# Tuning a nanobody against a bacterial protein, swap by swap

The surface this nanobody covers is a patchwork of strands and loops, with acidic, basic and oily side chains lying close together. It belongs to a bacterial organic solvent tolerance-like N-terminal domain-containing protein. The structures and binding effects described here may be plausible, but all are predictions and none is a measurement.

Target sequence: MSITLEERQPRTDMEITSIDFQADEAIITAEGNMGEYGRTYASYHLSYNAERTGGTYTAQGRGFLNADSMASGAAVGVWRREGSMLYMDELVNIHDGSQNLGKIVIDGLKRTMVMDVYVLS

Starting nanobody: QVQLQESGGGLVQAGGSLRLSCAASGRTSSLKTVGWFRQAPGKEREFVAAISLDTGVTKYVDSVKGRFTISRDNSKNTVYLEMNSLKPEDTAVYYCGASERFDVYRTSESAYDYWGQGTQVTVSS

In silico complex, binder last:
């Protein structure tokens, strides 16, 4: 059985604003324009597995939609590292009740994040 | 508990213009996306255009780009479709749909929760 997912929005580019490495976790922050979610700021809290090349994470995001309103979302996911590249897959719940699968690639040398966003519901 | 009512359809010569309106009533504060679809006889309902009520971001099907403009007036709970340079191929029943989710880039009927009853647009050659 295969699953085909519809895109929620076009691929988005965001910029990594910080990576805070700690002994047992990393905290990554990013910002950028995220389509209908507006000007978005997000934080990613990565826990290490025993091999320290992957694990689980949680994330929170807020987007400014206009002068009067914001979008919000929360995610849980898994991550893995290959050299300077991070690959992250997440399930996202948005405040409007929509749910997405997110696929994220971070380039640590270039300080970039690319997101693909697919409809779950 | 959202009701949508289209208006502004009619008969027009090729090259002419029409402006459709989609007025929303009921619990409209939860709406995020309004879109226009059209259905010609014997065909499935197809996407035309959509707008985000919060951000104003728009999406159009390629065949109407440059000719149609979608806009919103949130104070009146109304979305407009300005149709210029109309062609006989634009002849269809036009439906507005609304979604409570951020769906402006989704072009499927399944993205929309509420629908109007439609307004006929006929373009004669």
């Amino acid at each position: 059985m295969s699953i085909t997912l519809e895109e929620r929005q076009p691929r988005t580019d965001m910029e990594i604003t910080s990576i805070d490495f700690q002994a047992d976790e990393a905290i990554i922050t990013a910002e950028g324009n995220m389509g209908e979610y507006g000007r978005t700021y997000a934080s990613y809290h990565l826990s290490y597995n025993a091999e320290r090349t992957g694990g689980t994470y949680t994330a929170q995001g807020r987007g400014f939609l206009n002068a009067d309103s914001m979008a919000s979302g929360a995610a849980v996911g898994v991550w893995r590292r290959e050299g300077s590249m991070l690959y992250m897959d997440e399930l996202v719940n948005i405040h409007d009740g929509s749910q997405n699968l997110g696929k994220i690639v971070i380039d640590g040398l270039k300080r970039t994040m690319v997101m693909d966003v697919y409809v779950l519901s | 508990q959202v009701q949508l009512q289209e208006s502004g359809g009619g008969l027009v010569q090729a090259g002419g213009s029409l402006r459709l309106s989609c007025a929303a009533s009921g619990r409209t504060s939860s709406l995020k996306t309004v879109g226009w679809f059209r259905q010609a006889p014997g065909k499935e309902r197809e996407f035309v255009a959509a707008i985000s009520l919060d951000t104003g971001v728009t999406k159009y099907v390629d065949s109407v780009k440059g000719r149609f403009t979608i806009s919103r007036d949130n104070s009146k709970n109304t979305v407009y479709l300005e149709m210029n340079s109309l062609k006989p191929e634009d002849t269809a029943v036009y439906y507005c749909g609304a979604s409570e989710r951020f769906d402006v880039y989704r072009t499927s009927e399944s993205a929309y929760d509420y629908w109007g009853q439609g307004t006929q647009v006929t373009v004669s050659s």

Residues are numbered sequentially along each chain, not by an antibody scheme. The binder initially reaches the target with two loops, CDR2 (D54 and T55) and CDR3 (R101 through R106). Each step makes one or more swaps in the binder and is compared with the baseline, the best design so far.

## Step 1: F102M and Y105R

Would F102M with Y105R make the binder better? Probably not; it looks far worse.

In the baseline, the binder's F102 nestles among the target's E36, Y37, L65, A71, I94, H95 and D96, and its backbone hydrogen-bonds to D96. Its CDR3 neighbour Y105 lies against the target's Q9 and P10. Flat rings suit such surfaces, and flexible methionine and arginine may be poor substitutes. The variant has no reliable modelled position on the target, and either swap could be responsible.

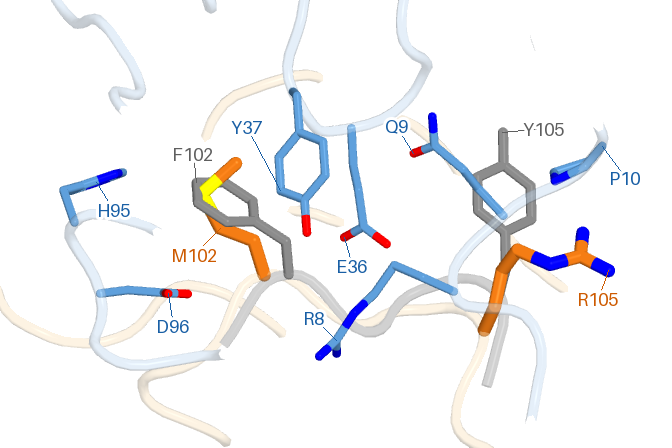
F102M and Y105R near the target's P10, Y37 and D96, with old side chains in gray, new ones in orange and target residues in blue. Only one of the repeated predictions is pictured each time, with dashes for its possible hydrogen bonds; the text counts only contacts that most of the models share.

## Step 2: D54Q, V104R, Y105N and R106I

Would ordering a variant with D54Q, V104R, Y105N and R106I get you a better binder? No, the prediction is a much worse one.

The binder's D54 touches the target's L65, V104 rests on the target's E36, and R106 forms a salt bridge with the target's E6. Isoleucine cannot make that bridge, and asparagine removes the ring at binder position 105. No convincing complex emerges, and the blame cannot be divided among the swaps.

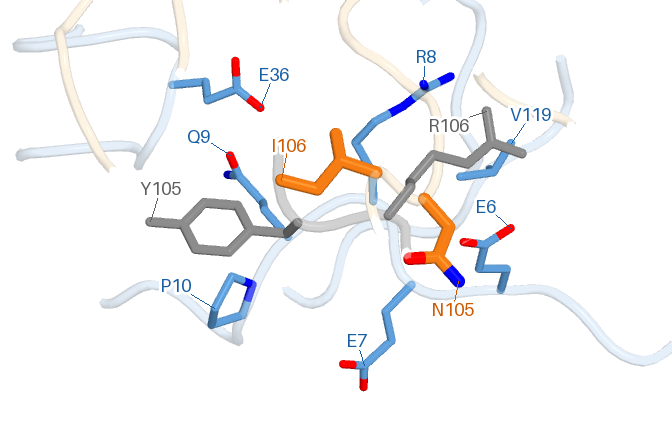
R106I and Y105N laid onto the baseline's pose, near the target's E6, Q9, P10 and V119.

## Step 3: D103Q

Is D103Q predicted to strengthen the binder's hold on the target? Yes, computed binding improves.

In CDR3, D103 forms a salt bridge with the target's R8 and a backbone hydrogen bond to the target's E36. Glutamine keeps the backbone bond and hydrogen-bonds to R8 instead. Shedding a negative charge so near the acidic E36 may be worth more than the salt bridge. Q103 joins the baseline.

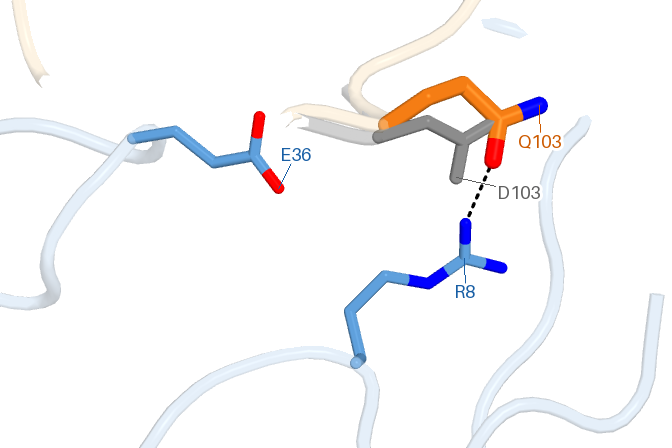
D103Q with the target's R8 and E36.

## Step 4: V104W and Y105D

Are V104W and Y105D bad news for binding? Yes, predicted binding suffers badly.

The compact V104 lies against the target's E36, and tryptophan needs much more room. Aspartate replaces the ring covering the target's Q9 and P10 with a charge, close to an already acidic patch. Either change could explain why the variant finds no dependable placement.

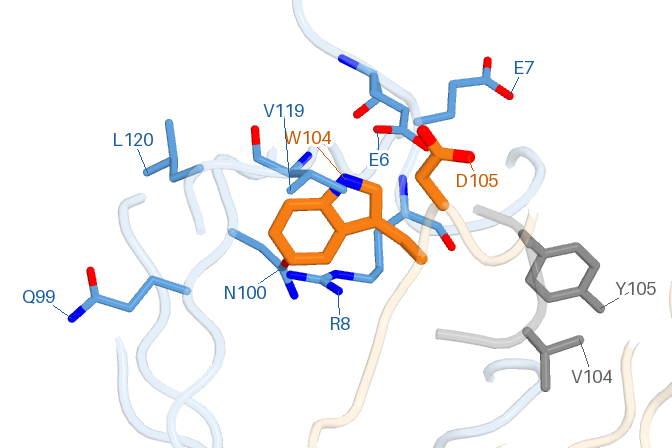
V104W and Y105D laid onto the baseline's pose, with the target's E6, E7, R8 and V119.

## Step 5: D54G and V57L

Would D54G with V57L improve the binder? Probably, yes.

Both sit in CDR2. Glycine gives up the contact with the target's L65 but keeps the backbone hydrogen bond to N66, which needs no side chain. V57 only grazes the target's G35 and E36, whereas the longer leucine settles against G35. The binder's Y105 also gains contact with E36. Closer packing or one less negative charge may explain the gain, and both swaps carry forward.

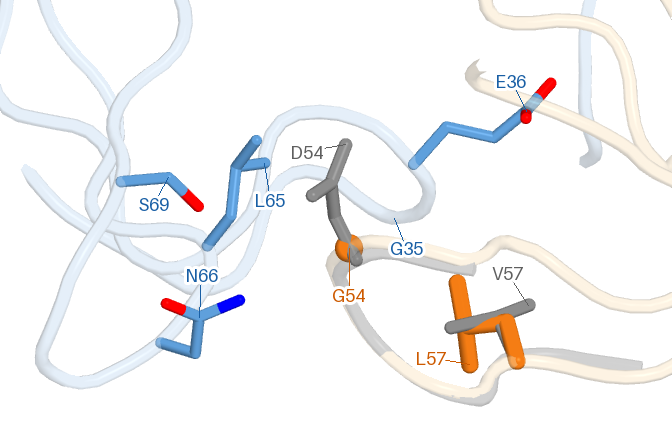
D54G and V57L beside the target's G35, E36, L65 and N66.

## Step 6: L57M and R106Y

Is a design with L57M and R106Y worth ordering over the baseline? No, it is expected to bind far worse.

Methionine reaches the target's E36 as well as G35. Tyrosine still touches the target's E6 and V119 and avoids arginine's like-charge encounter with R8, but it loses the salt bridge to E6. The binder's V104 and Y105 also stop packing against E36. The lost bridge is a likely cause, though it is not tested alone.

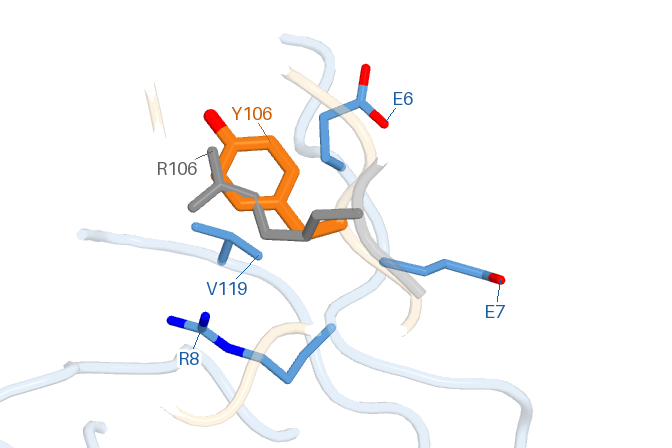
R106Y with the target's E6, R8 and V119.

## Step 7: F102L and Q103L

Do F102L and Q103L tighten the modelled grip? No, it gets much weaker.

Both leucines keep their backbone hydrogen bonds, L102 to the target's D96 and L103 to its E36. However, L102 touches only the target's E36 and Y37, losing the ring's packing against L65, A71, I94, H95 and D96. Leucine appears too small for this pocket, although the loss of a polar side chain at 103 may also matter.

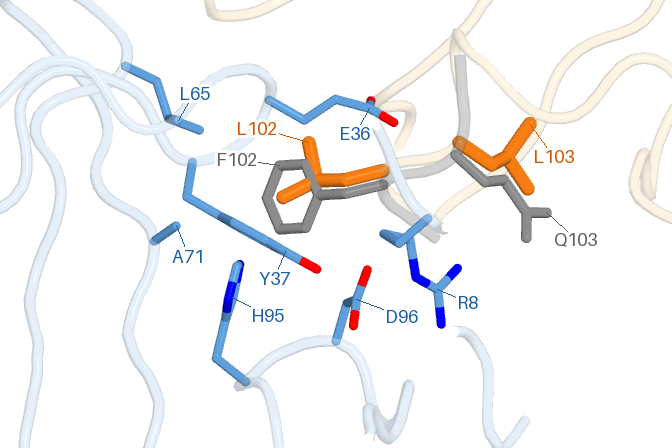
F102L and Q103L among the target's R8, E36, Y37, L65 and D96.

## Step 8: K32L and R101K

Do K32L and R101K spell trouble for binding? No, the prediction is about neutral.

In CDR1, K32 brushes the target's H95 and D96, and leucine makes fuller contact with D96. Lysine at 101 still lies against the target's D96 and S98 but drops arginine's hydrogen bonds to the backbone of G97 and S121. The binder's F102 gains a backbone hydrogen bond to the target's R8. Gains and losses may cancel, and neither swap is kept.

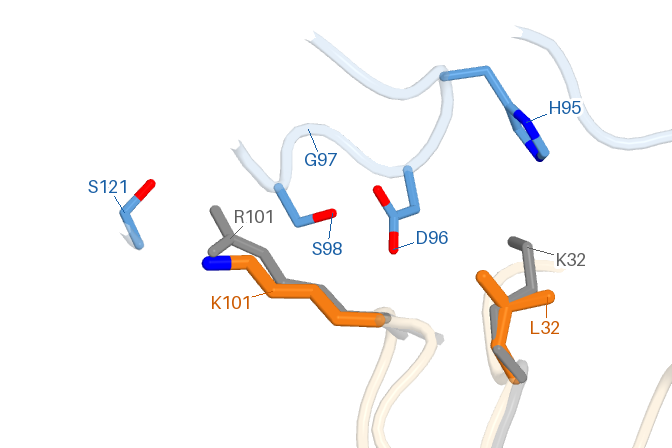
R101K and K32L near the target's H95, D96, G97, S98 and S121.

## Step 9: L57I

Would L57I make a better binder? Probably not; it looks unchanged.

Isoleucine rests on the target's G35 just as leucine does. The two are equally large and oily, and this spot seems indifferent to where the side chain branches. The baseline keeps L57.

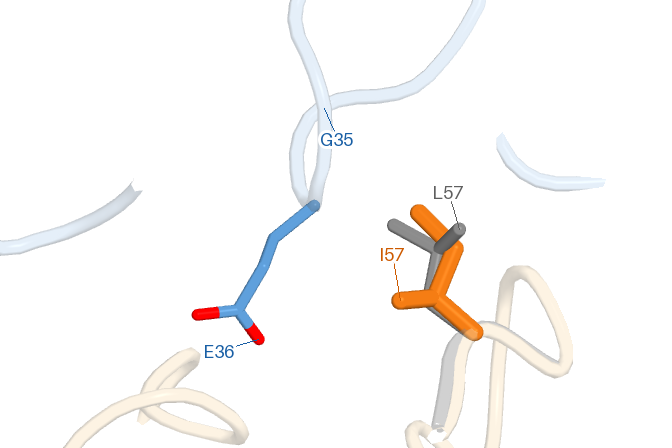
L57I beside the target's G35 and E36.

## Step 10: R101K and V104Y

Would ordering R101K with V104Y give you an upgrade? Yes, a better binder is predicted.

K101 again keeps contact with the target's D96 and S98 while losing the bonds to G97 and S121. Tyrosine preserves valine's backbone bond and packing with the target's E36. Elsewhere, the binder's S52 meets E36, F102 gains a backbone bond to the target's R8, and Y105 trades E36 for the target's E7.

R101K brings no net gain alongside K32L, so tyrosine may be the useful change, perhaps by reseating the loop, but it is not isolated. Both swaps enter the baseline.

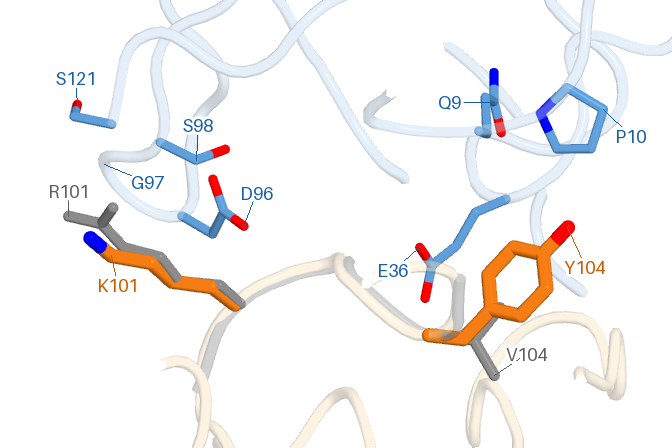
R101K and V104Y with the target's Q9, P10, E36, D96 and S98.

## Step 11: E100W and Y104N

Should E100W and Y104N strengthen the hold? No, computed binding becomes far weaker.

The binder's E100 only skims the target's D96, and tryptophan adds considerable bulk at that edge. Asparagine offers the target's E36 much less surface than tyrosine does. The modelled complex is too uncertain to show which matters.

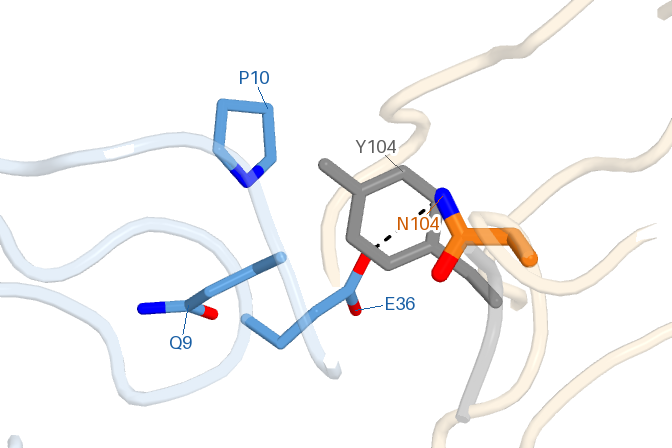
Y104N near the target's Q9, P10 and E36.

## Step 12: S52A and L57I

Are S52A and L57I bad news? No, predicted binding stays about level.

In CDR2, alanine lacks serine's hydroxyl and has only a faint contact with the target's E36, suggesting that serine adds little there. Isoleucine matches leucine, which in this baseline touches both the target's G35 and E36. The baseline stands.

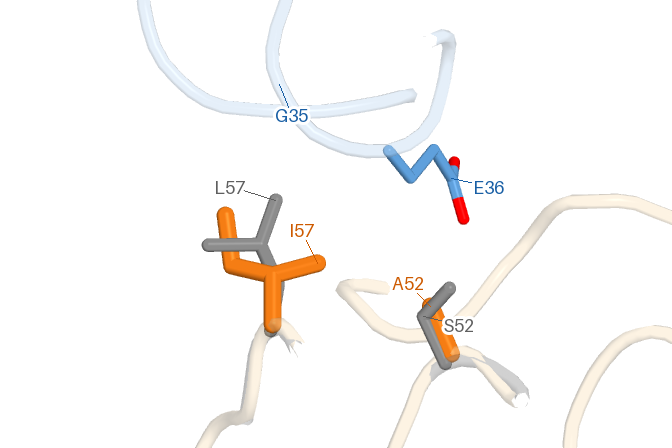
L57I and S52A facing the target's G35 and E36.

## Step 13: G54N and Y104Q

Would G54N with Y104Q make the binder better? Probably not; it looks much worse.

Asparagine adds a side chain where the binder's backbone bonds to the target's N66, and glutamine removes the ring beside the target's E36. The variant cannot be placed with confidence. The starting design accommodates a similarly sized aspartate at 54, which casts some suspicion on Y104Q without settling the matter.

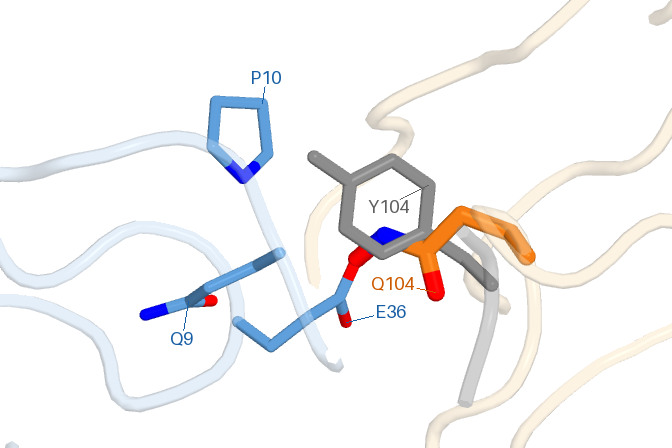
Y104Q near the target's Q9, P10 and E36.

## Step 14: K101E and F102L

Would an order for K101E with F102L deliver a better binder? No, the expected result is far worse.

Glutamate puts a negative charge beside the target's acidic D96, where lysine is complementary. Leucine again removes the ring from the pocket around the target's Y37 and I94. Both are plausible reasons why no trustworthy binding arrangement appears.

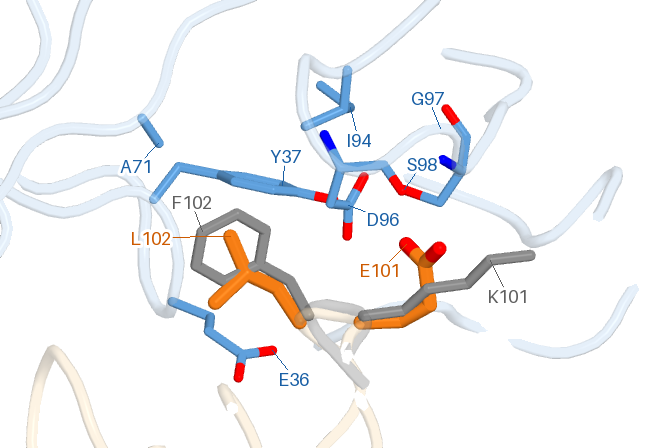
F102L and K101E laid onto the baseline's pose, among the target's Y37, I94, D96 and S98.

## Step 15: S52A, L57I, Q103N and S108G

Do S52A, L57I, Q103N and S108G together strengthen the hold? Yes, modelled binding gets stronger.

A52 and I57 meet the target as in step 12. The shorter N103 keeps the hydrogen bond to the target's R8 but loses the backbone bond to E36. Binder position 108, in CDR3, makes no lasting target contact as either serine or glycine.

The CDR2 pair is neutral by itself, which points toward Q103N, S108G or the combination. The contacts do not explain the gain. All these swaps carry forward.

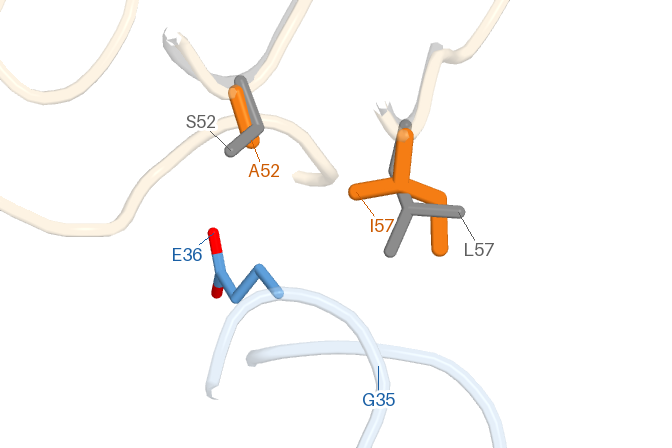
L57I and S52A beside the target's G35 and E36.

## Step 16: K32N and R106K

Is K32N with R106K bad news for binding? Yes, predicted binding falls sharply.

Asparagine removes a positive charge that lightly touches the target's H95 and D96. Lysine keeps the charge at 106 but lacks arginine's broad, flat tip, which may matter for pairing with the target's E6 while lying against V119. No credible pose results, so the cause stays open.

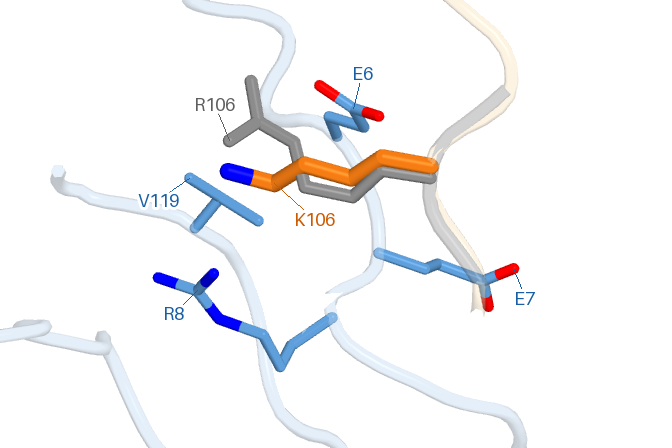
R106K laid onto the baseline's pose, near the target's E6, R8 and V119.

## What this target wants

The best design overall comes from step 15 and carries S52A, D54G, V57I, R101K, D103N, V104Y and S108G. It is predicted to bind far better than the start, with a confidently modelled interface.

Final nanobody: QVQLQESGGGLVQAGGSLRLSCAASGRTSSLKTVGWFRQAPGKEREFVAAIALGTGITKYVDSVKGRFTISRDNSKNTVYLEMNSLKPEDTAVYYCGASEKFNYYRTGESAYDYWGQGTQVTVSS

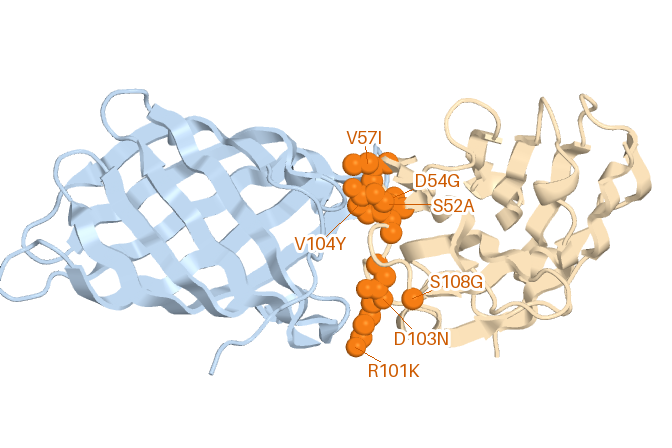
The whole final complex, with the target in pale blue, the binder in pale orange and side chains that differ from the start as orange spheres.

The predictions favor an interface carried by CDR3. Keep phenylalanine at binder position 102, in the pocket lined by the target's Y37, L65, A71 and I94. Keep tyrosine at 105 along the target's E7 to P10, and arginine at 106 against E6 and V119. Every variant replacing one of these fares far worse, though always with other swaps present.

Around that core, the predictions favor lysine or arginine at 101 beside the target's D96, a neutral amide at 103 facing R8, and tyrosine at 104 against E36. In CDR2, they favor glycine at 54, its backbone bonded to the target's N66, and leucine or isoleucine at 57 over G35. Position 52 accepts serine or alanine.

The computed results argue against acidic side chains at 101, 103 or 105, and against removing the rings at 102 and 105. Variants with arginine, tryptophan, asparagine or glutamine at 104 also fare badly, although none tests that swap alone.